A 72-residue minibinder against the TsaE protein

The binder covered a surface formed mostly by helices and loops on TsaE, a tRNA threonylcarbamoyladenosine biosynthesis protein from Candidatus Berkelbacteria. There, phenylalanine, leucine and isoleucine side chains lay beside acidic and other polar groups. All structures and outcomes described here were predicted computationally, and none was tested by experiment.

The target sequence was: MATYYPKNALDTKRIARKLWQNIRQAKIVFLSGPLGAGKTFFVKQLGKVLGIKEEIISPSFQLIKVYSIQNTNLRLVHTDLFRLDIKSQNDFLELFEYLGDEKNIVLIEWGEKIANFIKPKMTIEFSGIKKRKIKVKNLTQICKPDGLANLG

The starting binder was: NKEEIERAIEATIKLMFETFEAIKSVIRIIHYYERKGDEEGVRINRAELEILKGIMFILYILLKALEEALAQ

Co-folded model of the target and the binder:
């Protein structure tokens, strides 16, 4: 369990970079916290870390947004389940295909709606108004990456 | 009664979890056949994936109905 108190966008980007290997290993990550707590902003900073050139915006109207991670076979999948309902059968079916594919790193806002039957290995909790707080739960063990390791 | 509804909810959730595990496995098999260039293997397993996705949707509908029944 790790807790961070970012003061600005650069701090959030540093946190996203620090967490990337945990996120990659977890594959399915819930982003929790109230509206406006910084969930989508964190995904934007992670996208910058990953070299994603597309503008990352809230997926609320399209439910699922998919971004290719350059120089990898991986995709960053950003989804927001706030408006998930039964009328969206096709979106529901596609969601589970994205979740089931190991090529996808799936970041799920409002994942509580499926928490009963999808158990994420990692949850990132966003809170705080005056003092922004990012709390990481259920960390998976990090495998050492190929190439250079963290240098202090 | 509530106890039977709760047991049905638990069973439904278990089936959803197992179905998701099957979805993950079939996707890995699809990727295996894609790497080999075996289009028939891909086609057969894509059909299985669509069935599993449909099963997941049906289980989700059932779960929501059971949760509604429990909540009154």

The first candidate combined R28I and M56I. Binder Arg28, on the first helix, had formed a salt bridge with target Glu102, while Met56, on the second, had rested against target Phe92 and Phe96. The predicted strength of binding shrank. The salt bridge disappeared and Ile56 reached only Phe96; either loss could have been responsible.

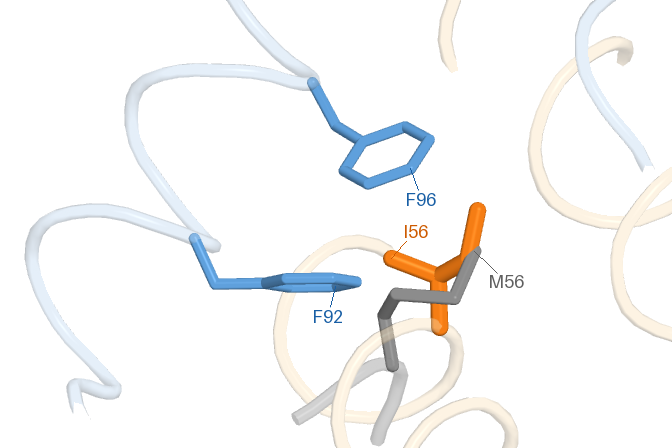
M56I is shown with the old side chain gray, the new one orange, and target Phe92 and Phe96 blue. These views use one predicted model apiece and draw its polar contacts as dashes; only those that persist from model to model count as bonds in the text.

The next candidate paired K24Y with F57N. Binder Lys24 had touched target Gly100, and Phe57 had lain against target Gln89 and Phe92. Modelled binding deteriorated sharply. The binder could not be placed reliably, leaving no contacts from which to infer a cause.

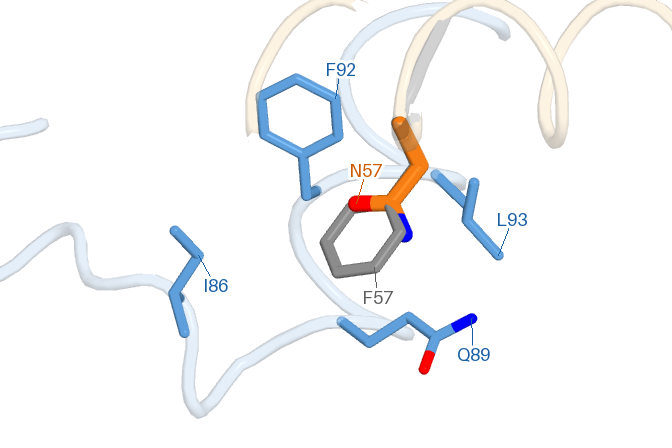
F57N is overlaid on the earlier design's pose, beside target Ile86, Gln89, Phe92 and Leu93.

F20V and H31L both changed the first helix. Binder Phe20 had nestled among target Phe96, Leu99, Gly100 and Ile118, while His31 had hydrogen-bonded to target Asp101 and touched Lys103. Predicted affinity fell far below that of the starting design. Val20 kept only Phe96 and Ile118, Leu31 touched Asp101 without a hydrogen bond, and the binder shifted, losing its contacts with target Phe92 and the Glu102 salt bridge. Either mutation may have unseated it.

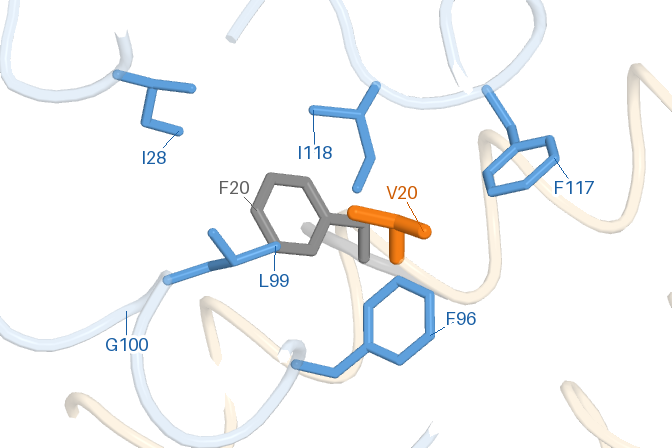
F20V is shown with target Phe96, Leu99, Gly100 and Ile118.

F17E and G54H altered the margins, where binder Phe17 had grazed target Phe117 and Gly54 had scarcely reached target Leu93. In the prediction, the pair seemed to help binding. His54 hydrogen-bonded to target Gln89 and leaned on Leu93, and Glu17 brushed target Asn116, Phe117 and Lys119, although binder Ile61 left target Ile86. Histidine may have filled a gap, and glutamate may have suited the nearby lysine, but their contributions were not separated. Both mutations were carried forward.

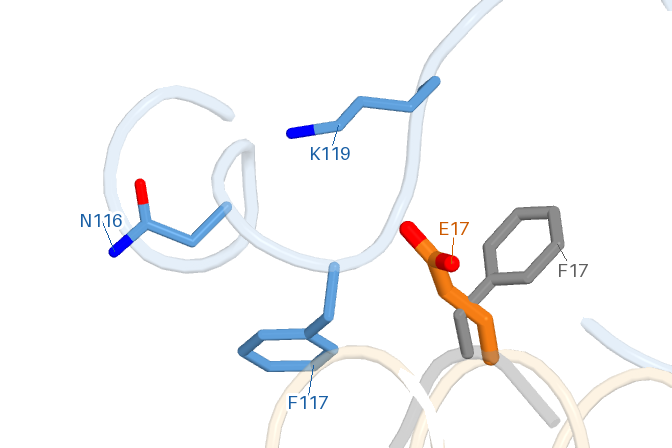
F17E is shown with target Asn116, Phe117 and Lys119.

On this background, F20Q replaced a ring that touched target Ile28 as well as Phe96, Leu99, Gly100 and Ile118. The computed strength of binding shrank greatly. Gln20 hydrogen-bonded to the Phe96 backbone but kept only Phe96 and Ile118 as neighbors, and binder His54 lost its bond to target Gln89. A polar amide was apparently a poor exchange for a buried ring.

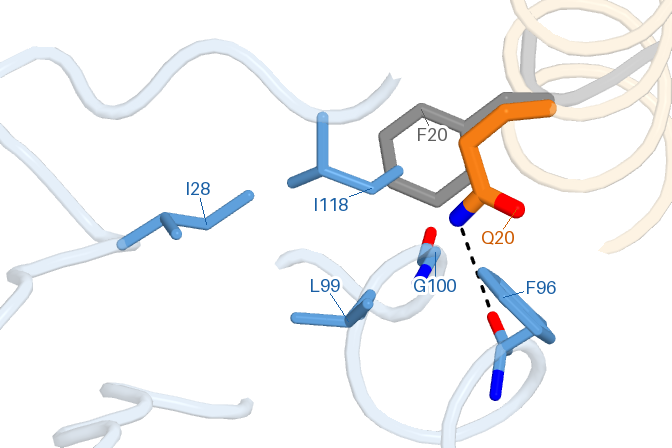
F20Q is shown among target Ile28, Phe96, Leu99, Gly100 and Ile118.

Y60S changed a second-helix tyrosine that had spanned target Ile86, Phe92 and Phe117. Binding was predicted to deteriorate markedly. Ser60 reached only Phe92, probably leaving much of this hydrophobic patch uncovered.

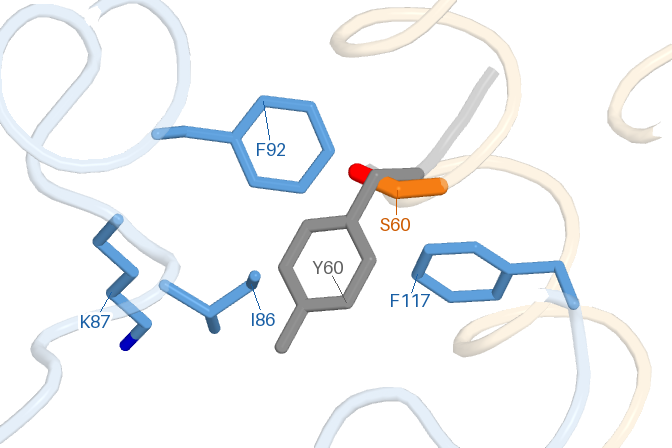
Y60S is shown with target Ile86, Lys87, Phe92 and Phe117.

L49I and E50Q both lay by target Glu97, which binder Leu49 had touched and Glu50 had approached with a like charge. Expected affinity decreased relative to the best design so far. Ile49 made no lasting contact, and Gln50 only skimmed Glu97. Lost packing may have outweighed any relief from repulsion.

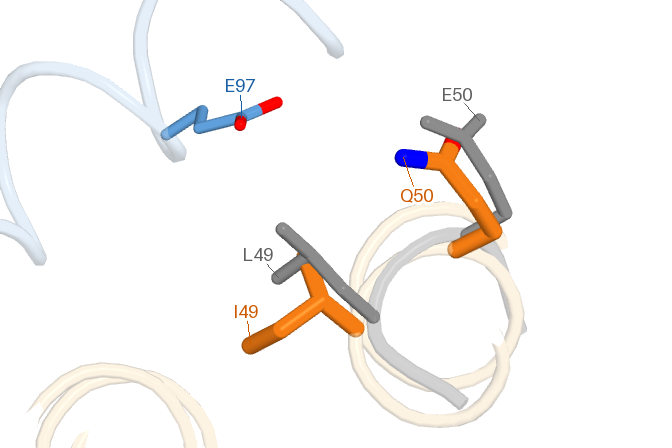
L49I and E50Q are shown beside target Glu97.

M16I and L63Y replaced binder residues that had both rested on target Phe117. The pair seemed to hurt modelled binding. Both new side chains still met Phe117, and Tyr63 hydrogen-bonded to target Asn116, but binder Glu67 lost its own bond to that residue. This exchange did not clearly explain the decline.

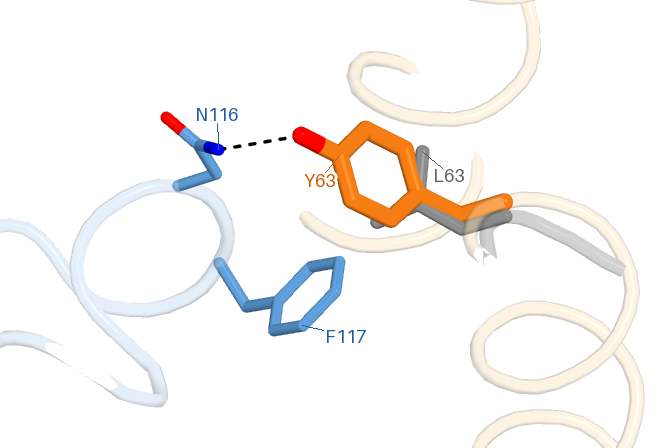
L63Y is shown with target Asn116 and Phe117.

Y60W returned to the binder tyrosine lying across target Ile86, Phe92 and Phe117. The predicted strength of binding grew. Trp60 kept those partners and added target Leu84 and Asp85, while binder Ile61 regained Ile86. The broader indole ring probably covered the patch and its adjoining loop more completely. This candidate became the best design so far.

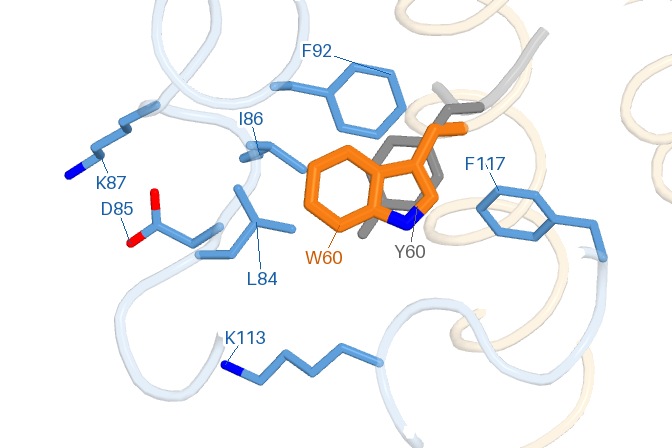
Y60W is shown with target Leu84, Asp85, Ile86, Phe92 and Phe117.

F20L put leucine in place of the binder ring surrounded by target Ile28, Phe96, Leu99, Gly100 and Ile118. Computed binding deteriorated. Leu20 touched only Phe96, and binder Ile61 again left target Ile86. Hydrophobicity without the reach of the ring appeared insufficient.

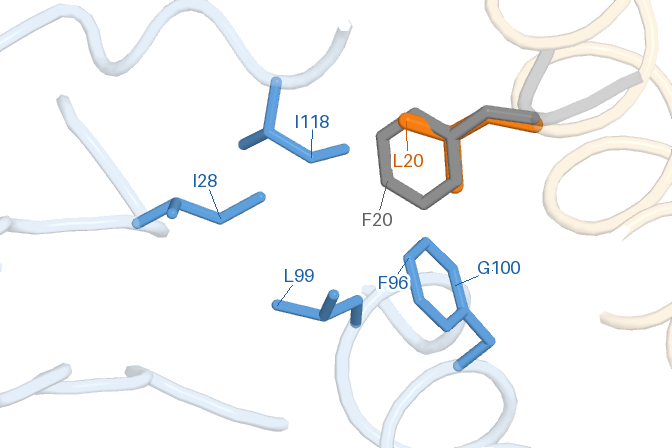
F20L is shown among target Ile28, Phe96, Leu99, Gly100 and Ile118.

L49Y changed the binder leucine that had leaned on target Glu97. Predicted affinity dropped steeply relative to the best design so far. Tyr49 hydrogen-bonded to the backbone of target Phe96 and Glu97, but binder Ile13, Ile27 and Lys53 parted from target Phe117, Glu97 and Leu93, respectively. Accommodating the larger side chain may have disturbed packing across the interface.

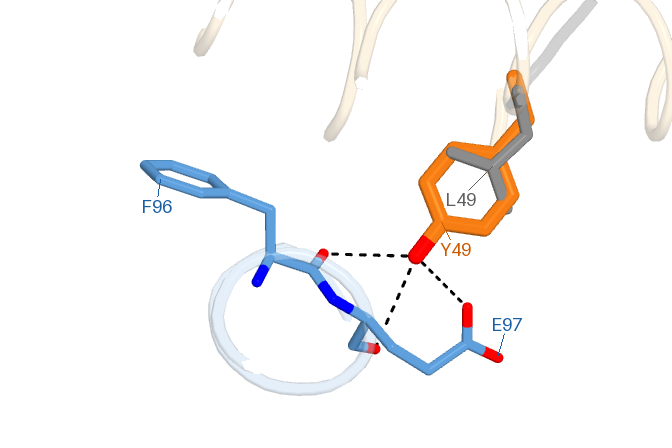
L49Y is shown with target Phe96 and Glu97.

F57Y added a hydroxyl to the binder ring resting against target Gln89 and Phe92. It seemed neutral for predicted binding and was not kept. Tyr57 preserved that packing and hydrogen-bonded to the backbone of target Ile86, while binder His54 lost its bond to Gln89. Gain and loss plausibly cancelled.

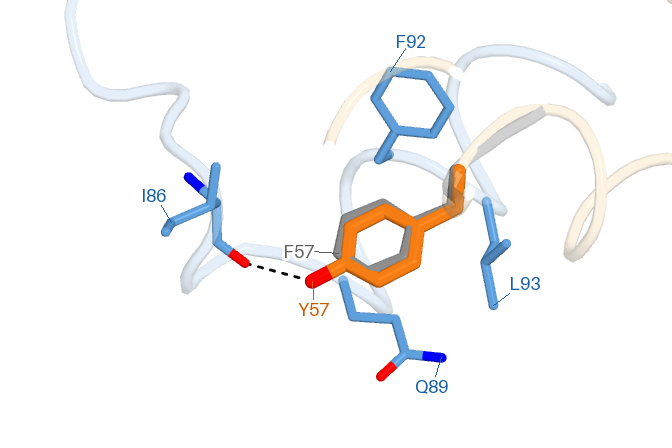
F57Y is shown with target Ile86, Gln89, Phe92 and Leu93.

M16Y and I27E came together on the first helix. Binder Met16 had contacted target Phe117, and Ile27 had lain along target Glu97, Gly100 and Asp101. The expected strength of binding shrank severely, and no dependable arrangement of the complex emerged. Crowding by tyrosine or repulsion between acidic groups was conceivable, but neither could be confirmed.

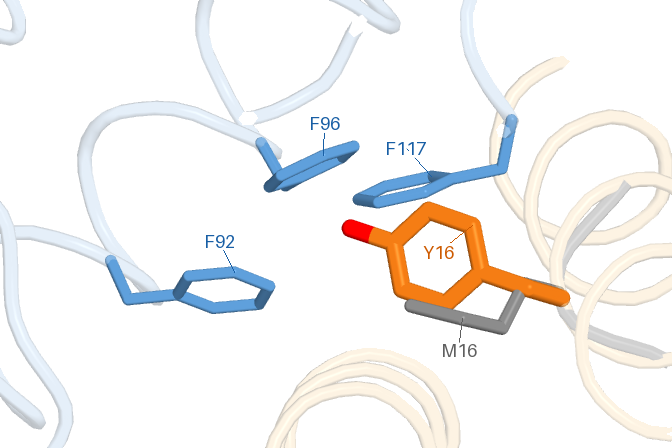
M16Y is overlaid on the earlier design's pose, near target Phe92, Phe96 and Phe117.

F20G was then combined with K53I. Binder Phe20 had occupied its site between target Phe96 and Ile118, while Lys53 had touched target Leu93 and formed a salt bridge with Glu97. Modelled binding deteriorated greatly, and the binder's position became uncertain. Removing both a buried ring and a charge pair was a plausible cause, and glycine also tends to destabilize helices.

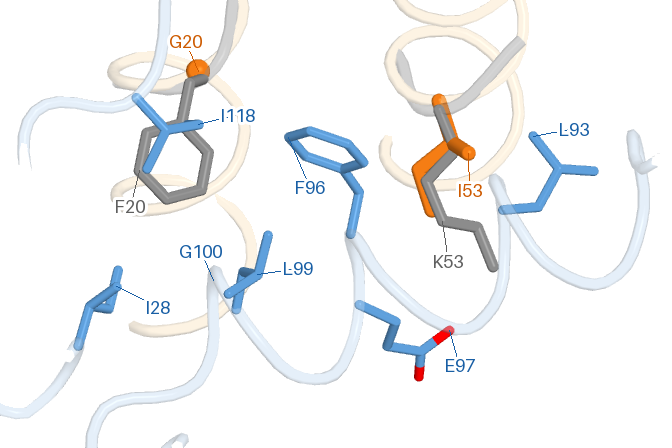
F20G and K53I are overlaid on the earlier design's pose, with target Leu93, Phe96, Glu97 and Ile118.

F57V and K64Y altered the second helix, where binder Phe57 had met target Gln89 and Phe92, and Lys64 had just reached target Ile86. Computed affinity decreased. Val57 kept Gln89 but traded Phe92 for target Leu93, and Tyr64 settled against Ile86. Despite new contacts elsewhere, binder His54 lost its hydrogen bond and Met56 left target Phe117. Poorer coverage of the target's phenylalanines may have contributed.

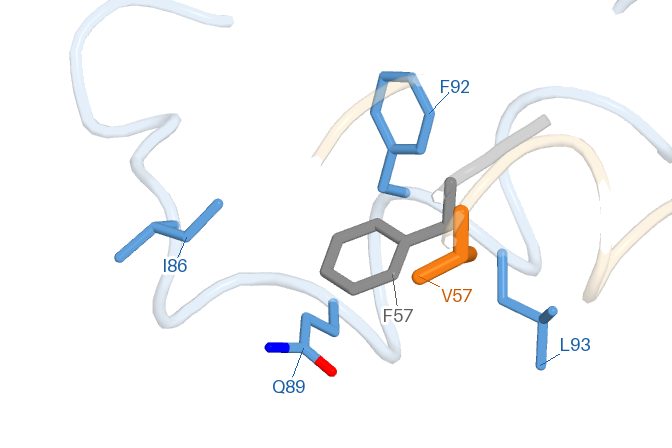
F57V is shown with target Ile86, Gln89, Phe92 and Leu93.

E50R and K53I changed the charges around target Glu97, which had faced binder Glu50 and paired with binder Lys53. In the prediction, the combination seemed to hurt binding. Arg50 found no stable partner, and Ile53 touched target Leu93, Phe96 and Glu97 but could form no salt bridge. The relocated positive charge apparently did not replace the original one.

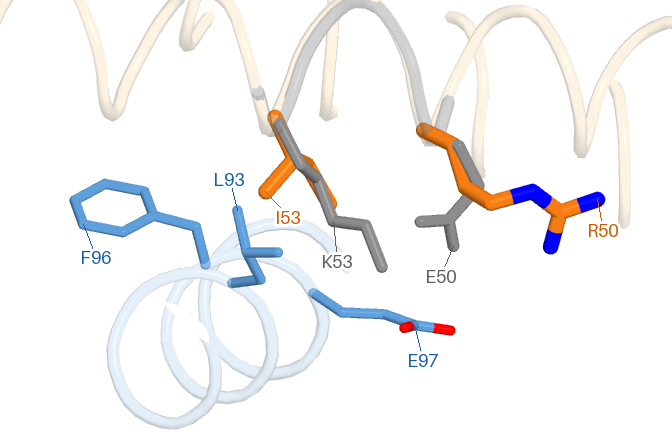
E50R and K53I are shown with target Leu93, Phe96 and Glu97.

Another candidate joined F20L to E67R. Binder Phe20 had contacted target Ile28, Phe96, Leu99, Gly100 and Ile118, and Glu67 had hydrogen-bonded to target Asn116. The predicted strength of binding shrank. Leu20 again retained only Phe96, and Arg67 merely grazed Asn116. Because F20L had been unfavorable alone, the effect of E67R remained unclear.

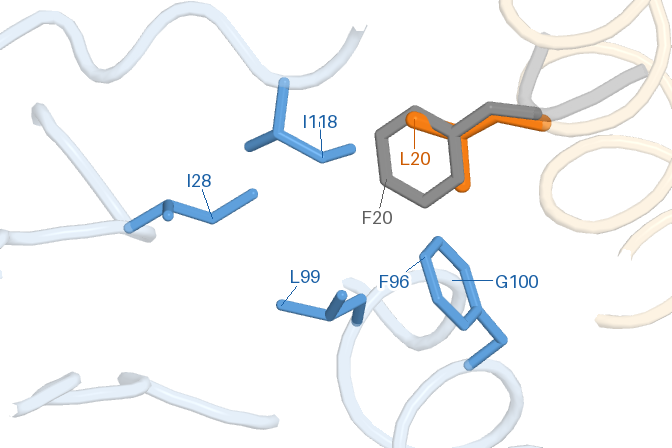
F20L is shown beside target Ile28, Phe96, Leu99, Gly100 and Ile118.

The best design overall carried F17E, G54H and Y60W, and was predicted to bind far better than the starting binder.

Its sequence was: NKEEIERAIEATIKLMEETFEAIKSVIRIIHYYERKGDEEGVRINRAELEILKHIMFILWILLKALEEALAQ

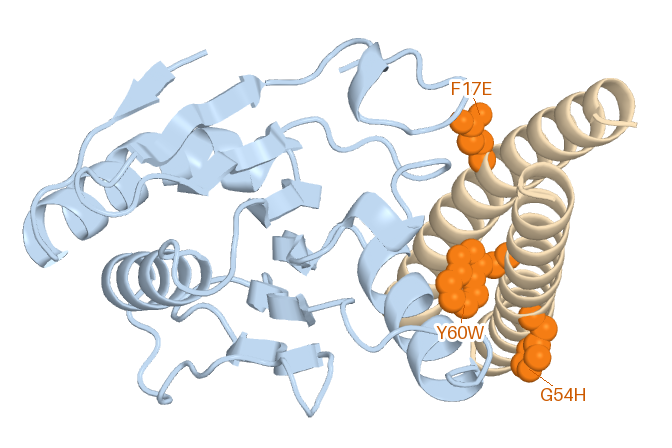
The final complex is shown with the target pale blue, the binder pale orange, and side chains that differ from the start as orange spheres.

Taken together, the predictions favored large aromatic side chains over the target's hydrophobic patches: phenylalanine at binder position 20, against target Phe96 and Ile118, and tryptophan at 60, against target Ile86, Phe92 and Phe117. Position 57 accepted phenylalanine or tyrosine, and Glu17 and His54 were favored as a pair. On the less direct evidence of paired mutations, the predictions also favored keeping binder Met16, Ile27, Met56 and Leu63 for packing, and Arg28, His31, Lys53 and Glu67 opposite target Glu102, Asp101, Glu97 and Asn116, respectively. They argued against smaller side chains at binder positions 20 and 60, against tyrosine in place of Leu49, and against new hydrogen bonds gained at the expense of existing packing.